The target is a PE domain-containing protein from Streptomyces, and the sequence used here may be a single domain of it. Its binding site is a long, mostly helical surface that mixes hydrophobic and polar side chains.

Target sequence: MANEYAVTQDALTRFSKTAQERADRLREIRAALGAHSPRADAFGKLPEAEQTSQDYLERVDATLENLGFAADQQEQIGEFIEMTARSYQETEEHTGDQIRTIAAQSRGTI

The starting design is an 86-residue minibinder that lays two helices against this surface: DGDDDGDDSTFDDFFEKFDRVLDLMLNELEEAVEEFIKIVDAFEDDDGDDDDDGKFEVLEKLEAPAVAGVELLIIIDKMFKFFLKH

Backbone model:
């Protein structure tokens, strides 16, 4: 008796895995861009070169920040979808809290 | 009323479409960054060359990674908002 729920869960699990892999790829791309960016003084030391260097650095920083945010969002989406798939199969929602309870036991006793 | 719409397959189609789009955009981003790195390496390897084109090319080639990054954020945000609505 094939069940559409099983197909849906497989799609959720696959997307969660792919999303986390994309987050890793995005972080690798971000790291490559940051590691290979030219130095600020590569454009010269004249006043106009300093303005160009600052504009370049701001663009690089913005691009790196956007790539990092995209990676973080992909990872968060993947984790959210994984939790959704797991919650559908399991009744216990304390798995994440149980892992953190060792470090934050005061929440359970307070 | 029949079971002809395949509403459950809509979620599968949704995720497959986003997977495909994001993977294509990520491939384009990788190519843009690789091209930028090649231009930067050539620019910094200029020991006795007074070539001004390298400076403009570095700035120009940075545009592609920056644009790709913004487009990825937009698509990811659309996917997230669509998922929250459904």
């Amino acid at each position: 008796m094939a069940n559409e729920y099983a197909v849906t869960q497989d799609a959720l699990t696959r997307f969660s895995k792919t999303a986390q892999e994309r987050a890793d790829r995005l972080r690798e791309i971000r790291a490559a861009l940051g590691a290979h960016s030219p130095r600020a003084d590569a454009f010269g030391k004249l006043p106009e070169a300093e303005q160009t260097s600052q504009d370049y650095l701001e663009r690089v920083d913005a691009t790196l920040e956007n790539l990092g945010f995209a990676a973080d969002q992909q990872e968060q989406i993947g984790e959210f979808i994984e939790m959704t798939a797991r919650s559908y199969q399991e009744t216990e929602e304390h798995t994440g809290d149980q892992i953190r309870t060792i470090a934050a036991q005061s929440r359970g006793t307070i | 009323d029949g079971d002809d719409d395949g509403d459950d397959s809509t979620f599968d189609d949704f995720f497959e479409k986003f997977d495909r789009v994001l993977d294509l955009m990520l491939n384009e981003l990788e190519e843009a960054v690789e091209e930028f790195i090649k231009i930067v390496d050539a620019f910094e390897d200029d020991d006795g060359d007074d070539d001004d084109d390298g400076k403009f090319e570095v700035l120009e080639k940075l545009e592609a990674p920056a644009v790709a990054g913004v487009e990825l954020l937009i698509i990811i945000d659309k996917m997230f908002k669509f998922f929250l609505k459904h």

All structures and binding effects described here are computed predictions, not laboratory measurements. Mutations always refer to the binder, and each round begins from the running best, initially the starting design.

Round 1 combines L26Y, K55W and M79I. Binder Leu26 sits against target Arg22, Arg25 and Leu26, Lys55 against target Phe43, and Met79 against target Phe15 and Ile77. Predicted affinity worsens sharply, and the mutations are dropped. The binder can no longer be placed reliably, so contacts cannot tell us why.

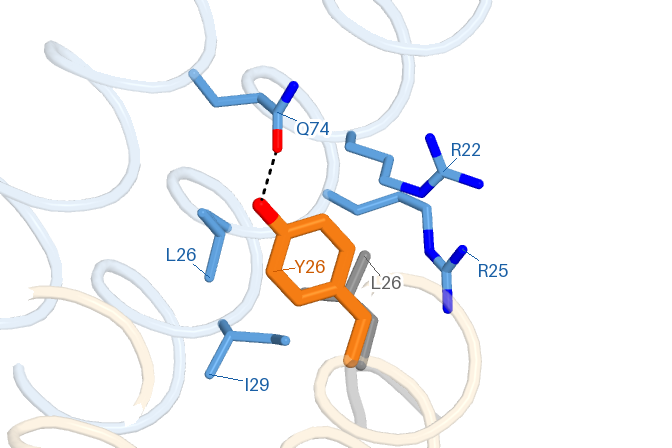
L26Y is shown near target Arg22, Arg25 and Leu26, with the old side chain gray, the new one orange and target residues blue. Only one of the repeated predictions is pictured each time, with dashes for its possible hydrogen bonds; only those that persist from model to model count as bonds in the text.

Round 2 tries L26W, V33M and V40Y along the first helix, where Leu26 meets the same three target residues, Val33 touches target Ile29 and Leu33, and Val40 touches target Pro38. Introducing them greatly lowers predicted affinity, so the starting design stays. Again no dependable binding arrangement emerges. All three side chains grow, making crowding a plausible cause.

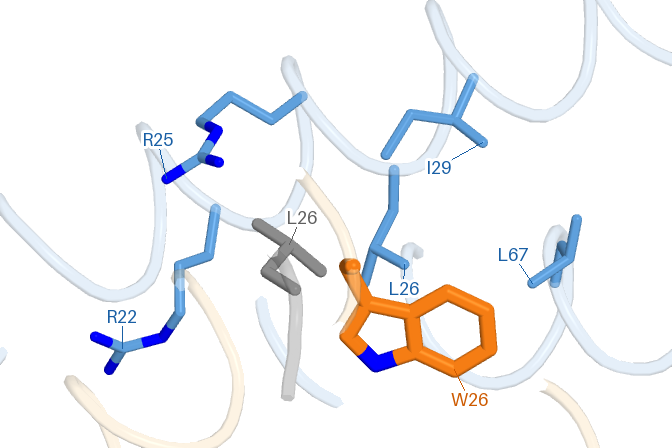
L26W is laid onto the earlier design's pose beside target Arg22, Arg25, Leu26 and Ile29.

Round 3 brings D12I, L22S and E63I. Binder Asp12 grazes target Val7, Thr8 and Ala11, Leu22 rests on target Arg22, and Glu63 has no lasting partner. Compared with the running best, this binder shows a gain in predicted affinity, and all three mutations carry forward. The binder shifts, settling Ile12 against target Thr8, Ala11 and Leu12, and Ile63 against target Leu33 and Arg59, while Ser22 still meets target Arg22. Replacing acids with nonpolar side chains probably suits these partly hydrophobic patches.

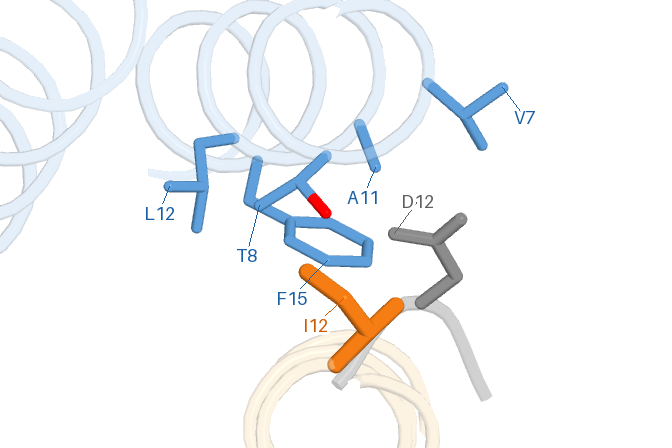
D12I is shown with target Thr8, Ala11, Leu12 and Phe15.

Round 4 pairs D8M with D77N. Binder Asp8 lies near the like-charged target Glu4, while Asp77 contacts target Gln73 and Ile77 and hydrogen-bonds to target Gln74. Following these mutations, the target is expected to be bound better, and the variant becomes the running best. Met8 covers target Thr8 and Tyr88, and Asn77 hydrogen-bonds to both glutamines. Relief of repulsion may help, as may an amide that both donates and accepts hydrogen bonds.

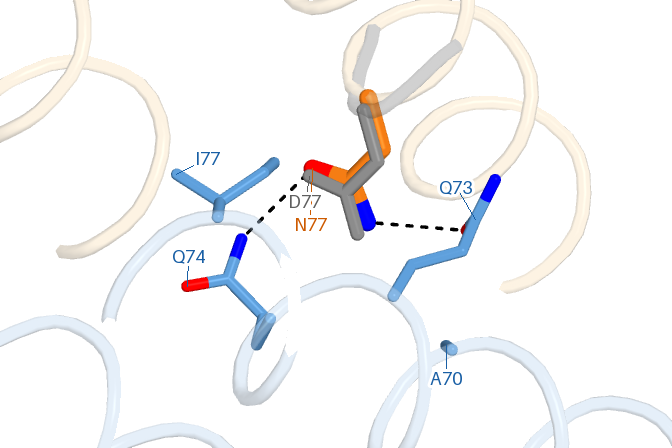
D77N is shown with target Ala70, Gln73, Gln74 and Ile77.

Round 5 tests D5L, L26F and V67I. Binder Asp5 lies in a loop without a stable partner, Leu26 sits by target Arg22, Arg25 and Leu26, and Val67 skims target Arg59 and Thr63. Modelled affinity is much worse, and the set is discarded. Phe26 additionally reaches target Ile29 and Ile67 makes firmer contact, but binder Asn27 loses its hydrogen bond to target Arg25. The ring may disturb its polar neighbors despite touching more surface.

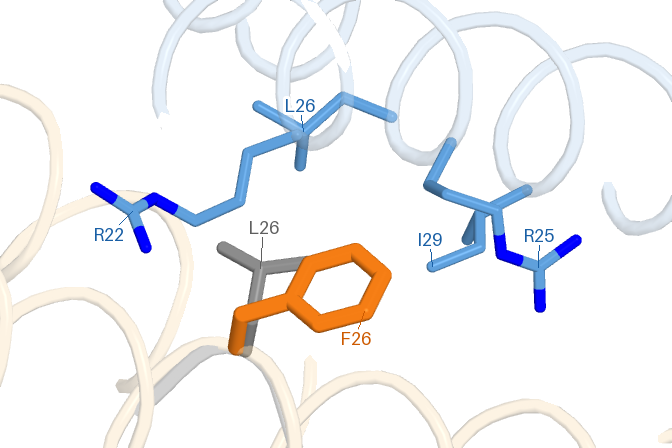
L26F is shown with target Arg22, Arg25, Leu26 and Ile29.

Round 6 makes E57S and E60S in the second helix. Glu57 brushes target Thr52, and Glu60 forms a salt bridge with target Arg59 while lying near target Asp55. Introducing the serines keeps predicted affinity about level, and the running best stands. Neither serine engages the target much. Losing an attraction and a repulsion together may roughly cancel.

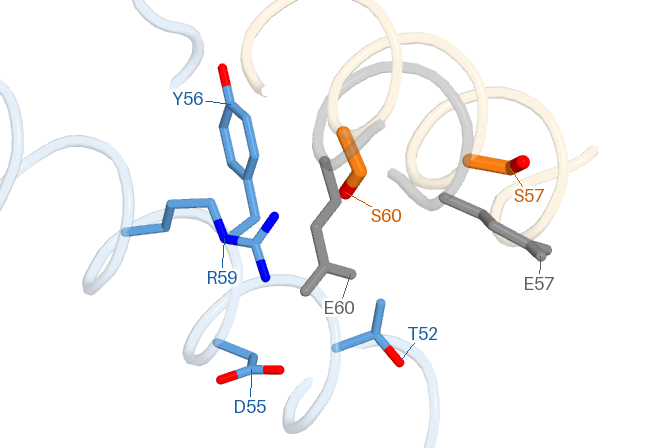
E60S and E57S are shown with target Thr52, Asp55, Tyr56 and Arg59.

Round 7 tries E30N and I74D. Binder Glu30 forms a salt bridge with target Arg25 and leans on target Ile29, while Ile74 nestles among target Asn66, Phe69, Ala70 and Gln73. Against the running best, the variant shows a large loss of predicted affinity and is set aside. Asn30 lacks the salt bridge, and Asp74 retains only target Phe69. Both the missing charge pair and an acid on a largely nonpolar patch could be costly.

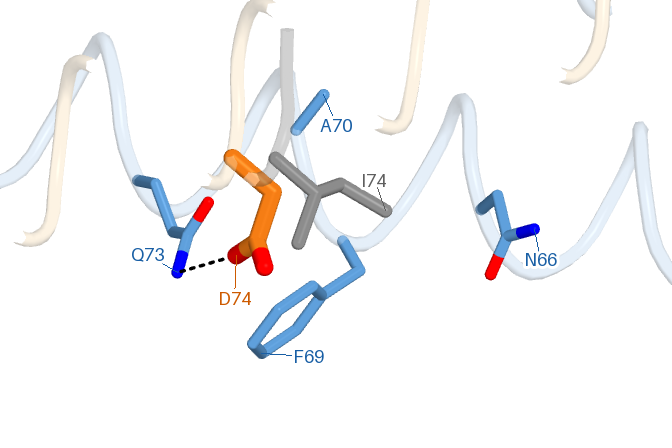
I74D is shown with target Asn66, Phe69, Ala70 and Gln73.

Round 8 combines D23Y, E30V and V40K. Binder Asp23 and Glu30 both form salt bridges with target Arg25, and Val40 rests on target Pro38. After these changes, the target is predicted to be bound less well, so none is kept. Lys40 gains a hydrogen bond to the backbone of target His36, but both salt bridges vanish, along with the bond from binder Asn27. Stripping target Arg25 of its polar partners probably outweighs the gain.

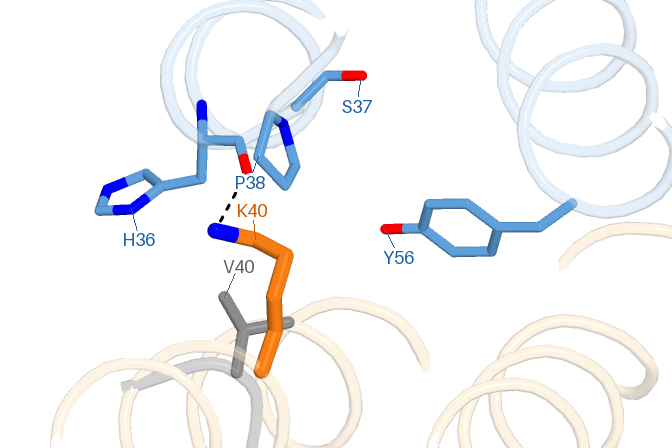
V40K is shown with target His36, Ser37 and Pro38.

Round 9 places L59K, L73E and I74Y in the second helix. Leu59 contacts target Tyr56, Leu73 contacts target Leu26, and Ile74 occupies the patch around target Phe69. Computed affinity worsens greatly, and the running best remains. The binder shifts, leaving Lys59 with glancing contacts, Glu73 on target Ala70 and Tyr74 without a regular partner. This face seems to need aliphatic side chains more than charges or a bulky ring.

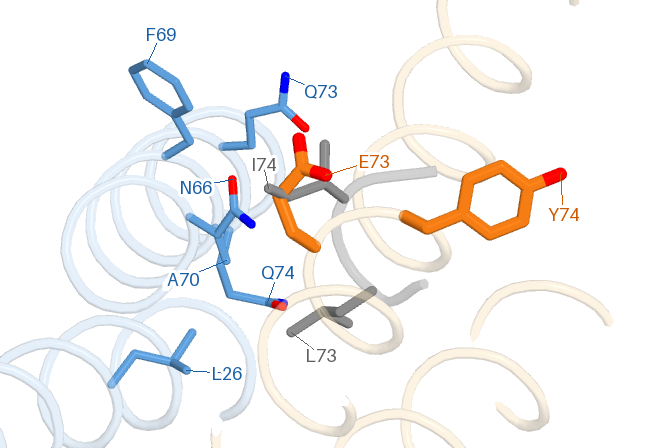
L73E and I74Y are shown with target Leu26, Asn66, Phe69, Ala70 and Gln73.

Round 10 tests L26K, I63M and K78Q. Binder Leu26 lies against target Arg22, Arg25 and Leu26, Ile63 against target Leu33, and Lys78 against target Phe69. Introducing the trio lowers predicted affinity, and it is dropped. Lys26 keeps the same neighbors, Met63 moves to target Val60 and Thr63, and Gln78 makes little contact. Target Arg25 loses its bonds to binder Asp23 and Asn27, suggesting that a positive charge beside the arginines upsets this network.

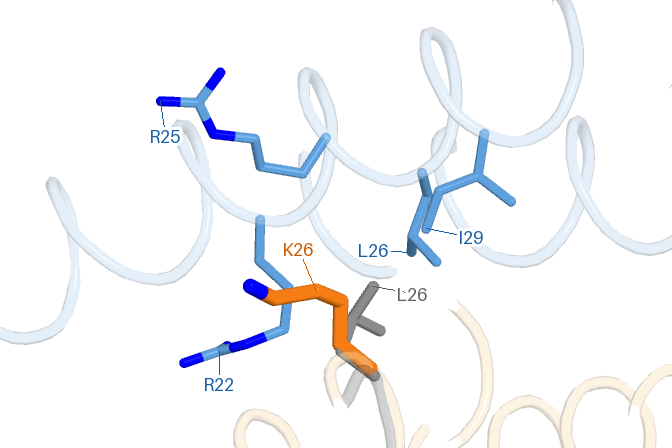
L26K is shown with target Arg22, Arg25, Leu26 and Ile29.

Round 11 brings F11W, D53R and N77F. Binder Phe11 has no consistent contact, Asp53 hydrogen-bonds to target Thr52, and Asn77 to target Gln73 and Gln74. Relative to the running best, predicted affinity is essentially unchanged, and the variant is not adopted. Trp11 stays unengaged, Arg53 loses the hydrogen bond, and Phe77 spreads over target Ala70, Gln73, Gln74 and Ile77. Added packing may compensate for the lost polar bonds.

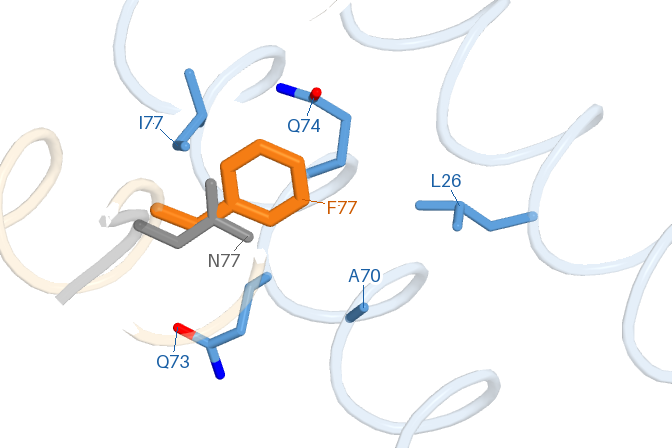
N77F is shown with target Ala70, Gln73, Gln74 and Ile77.

Round 12 tries F11I, F15M and I63N. Binder Phe11 is unengaged, binder Phe15 meets target Leu12, Phe15 and Ile81, and Ile63 touches target Leu33. With these mutations, the target is expected to be bound far worse, and they are discarded. Ile11 finds no partner and Met15 keeps the ring's neighbors, but Asn63 only grazes target Arg59, and binder Ile12 loses target Leu12 and Phe15. Thinner hydrophobic packing in both regions is a likely explanation.

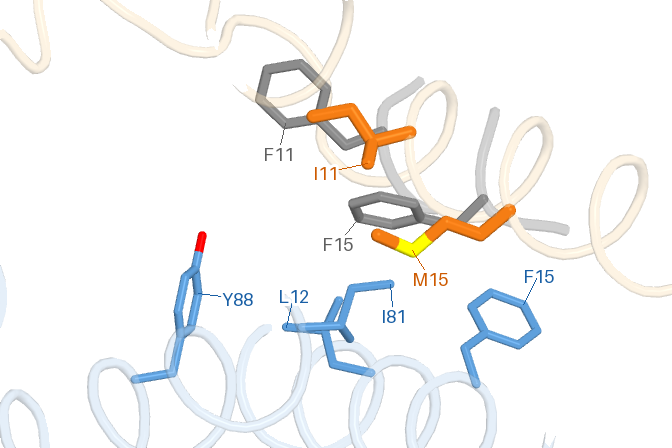
F15M and F11I are shown with target Leu12, Phe15, Ile81 and Tyr88.

Round 13 pairs L26W with V67L, changing the leucine beside target Arg22, Arg25 and Leu26 and the valine that skims target Arg59 and Thr63. Predicted affinity falls steeply, and neither mutation is kept. There is no trustworthy complex to inspect. Every variant with an aromatic residue at binder position 26 has fared much worse, which suggests limited room, although that change has never been made alone.

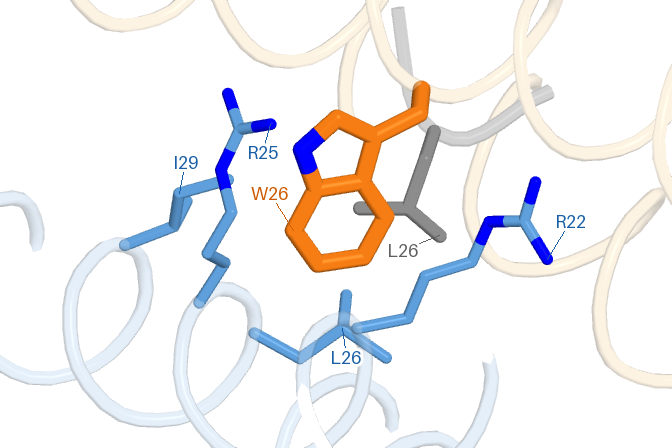
L26W is shown with target Arg22, Arg25, Leu26 and Ile29.

Round 14 combines D23Q, I37H and V70S. Binder Asp23 pairs with target Arg25, Ile37 lies on target Ala32 and His36, and Val70 on target Asn66 and Leu67. Introducing them reduces modelled affinity, so the running best holds. Gln23, His37 and Ser70 hydrogen-bond to the target's Arg22, Ala32 backbone and Asn66, respectively. Such bonds compete with water, and apparently do not repay the lost salt bridge and nonpolar contact.

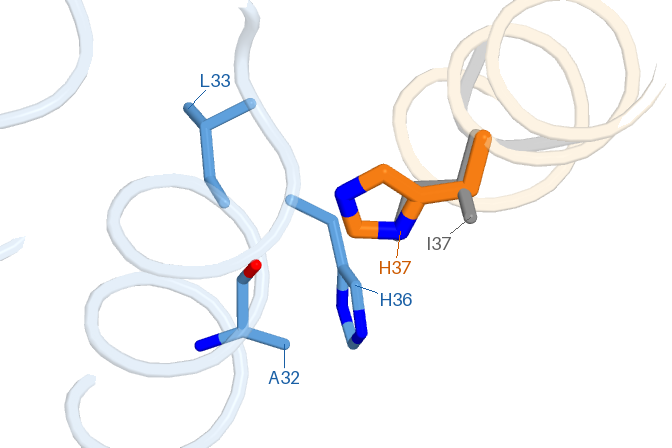
I37H is shown with target Ala32, Leu33 and His36.

Round 15 makes D53L, E60K and V67P. Binder Asp53 hydrogen-bonds to target Thr52, Glu60 pairs with target Arg59, and Val67 lightly touches target Arg59 and Thr63. Compared with the running best, this binder loses predicted affinity and is set aside. Leu53 and Lys60 make no lasting contacts, and binder Phe56 leaves target Ser53 and Tyr56. Proline may also distort the second helix, since it cannot donate a backbone hydrogen bond.

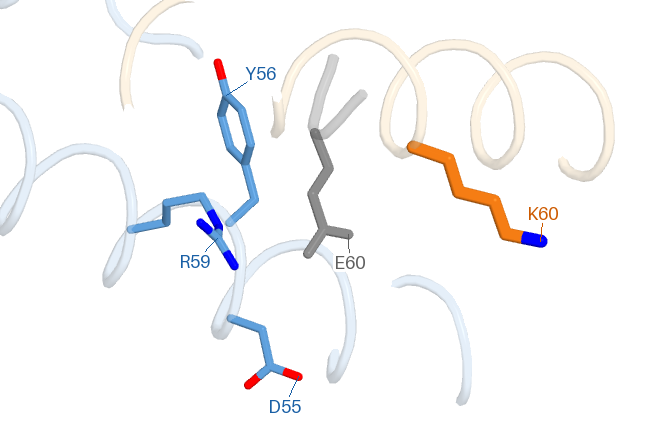
E60K is shown with target Asp55, Tyr56 and Arg59.

Round 16 tests M8G, F56L and I74K. Binder Met8 covers target Thr8 and Tyr88, Phe56 meets target Phe43, Thr52, Ser53 and Tyr56, and Ile74 sits by target Phe69 and Ala70. Following these mutations, weaker binding is predicted, and they are dropped. Leu56 keeps the same partners, but Gly8 has none. Lys74 hydrogen-bonds to target Asn66 while giving up target Ala70 and Gln73. Lost packing at binder positions 8 and 74 may be responsible.

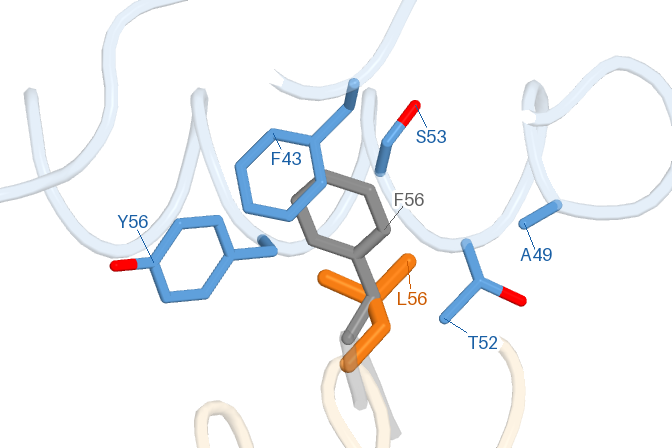
F56L is shown with target Phe43, Thr52, Ser53 and Tyr56.

Round 17 tries F36L, F43L and K81L. Binder Phe36 touches target Leu33 and Tyr56, binder Phe43 has no stable partner, and Lys81 hydrogen-bonds to target Gln76 while resting on target Ile77. Predicted affinity improves, and all three join the running best. Leu36 keeps target Tyr56, Leu43 reaches target Phe43, and Leu81 lies across target Gln73, Gln76 and Ile77. The leucines may let the helices seat more closely, since binder Ile63 gains target Tyr56 and Val60, and binder Asp41 bonds to target His36.

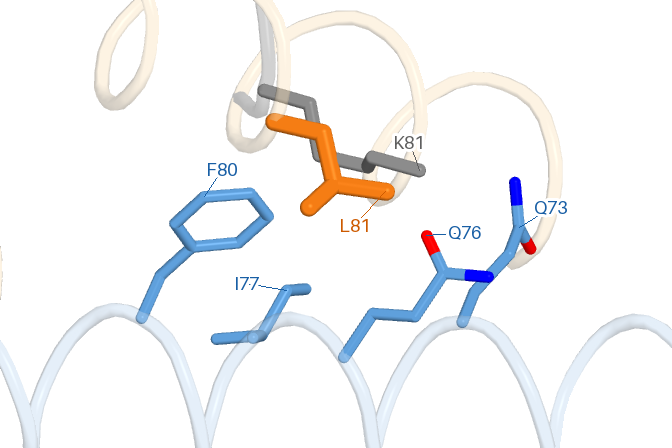
K81L is shown with target Gln73, Gln76, Ile77 and Phe80.

Round 18 brings M8Q, I63L and L84Y. Binder Met8 contacts target Thr8 and Tyr88, Ile63 contacts target Tyr56, Arg59 and Val60, and Leu84 contacts target Phe80. Introducing them leaves predicted affinity about the same, so the running best is retained. Leu63 preserves its position's contacts, Gln8 loosens its hold, and Tyr84 adds hydrogen bonds to the target's Thr84 and Phe80 backbone. The gains and losses may balance.

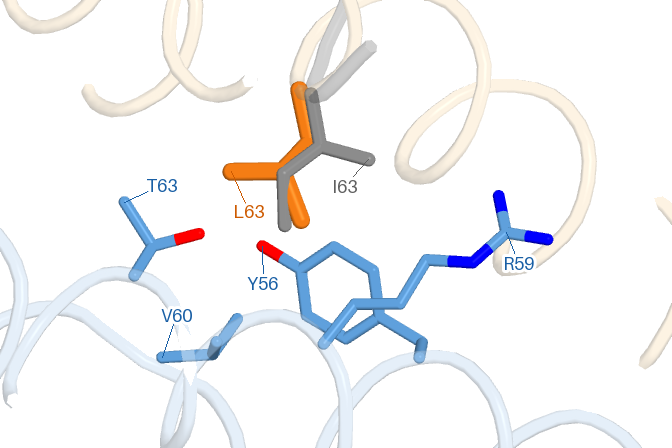
I63L is shown with target Tyr56, Arg59, Val60 and Thr63.

The best design overall comes from round 17 and is predicted to bind far better than the start. It carries D8M, D12I, L22S, F36L, F43L, E63I, D77N and K81L.

Final sequence: DGDDDGDMSTFIDFFEKFDRVSDLMLNELEEAVEELIKIVDALEDDDGDDDDDGKFEVLEKLIAPAVAGVELLIIINKMFLFFLKH

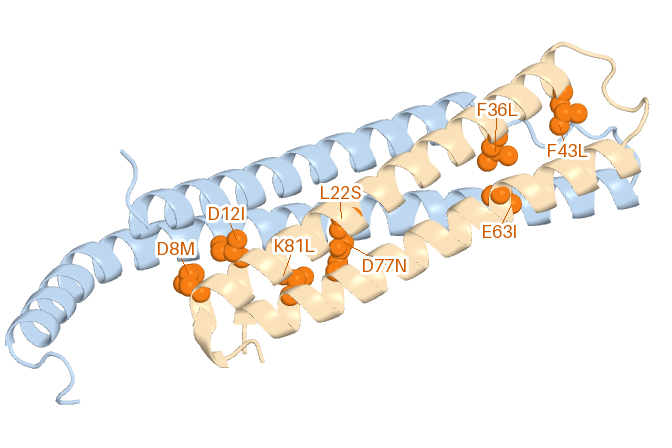
The final complex is shown with the target pale blue, the binder pale orange and side chains that differ from the start as orange spheres.

The predictions favor a long hydrophobic face supported by well-placed polar residues, though each position's role is inferred from mutations made in groups. On the binder's first helix, they favor nonpolar Ile12 and Phe15 against target Leu12 and Phe15, leucine at position 26, and acids at 19, 23 and 30 facing target Arg22 and Arg25, assisted by binder Asn27. Leucines suit positions 36 and 43. On the second helix, they favor aliphatic side chains at 59, 63, 70, 73, 74 and 81, with either isoleucine or leucine at 63. Position 77 appears to accept an amide or an aromatic ring, and position 8 methionine or glutamine.

The predictions disfavor aromatic or positive residues at binder position 26, removing the acids around target Arg25, putting charged or small polar groups into the second helix's aliphatic strip, and probably proline within that helix. Extra hydrogen bonds are no dependable substitute for the packing and salt bridges already in place.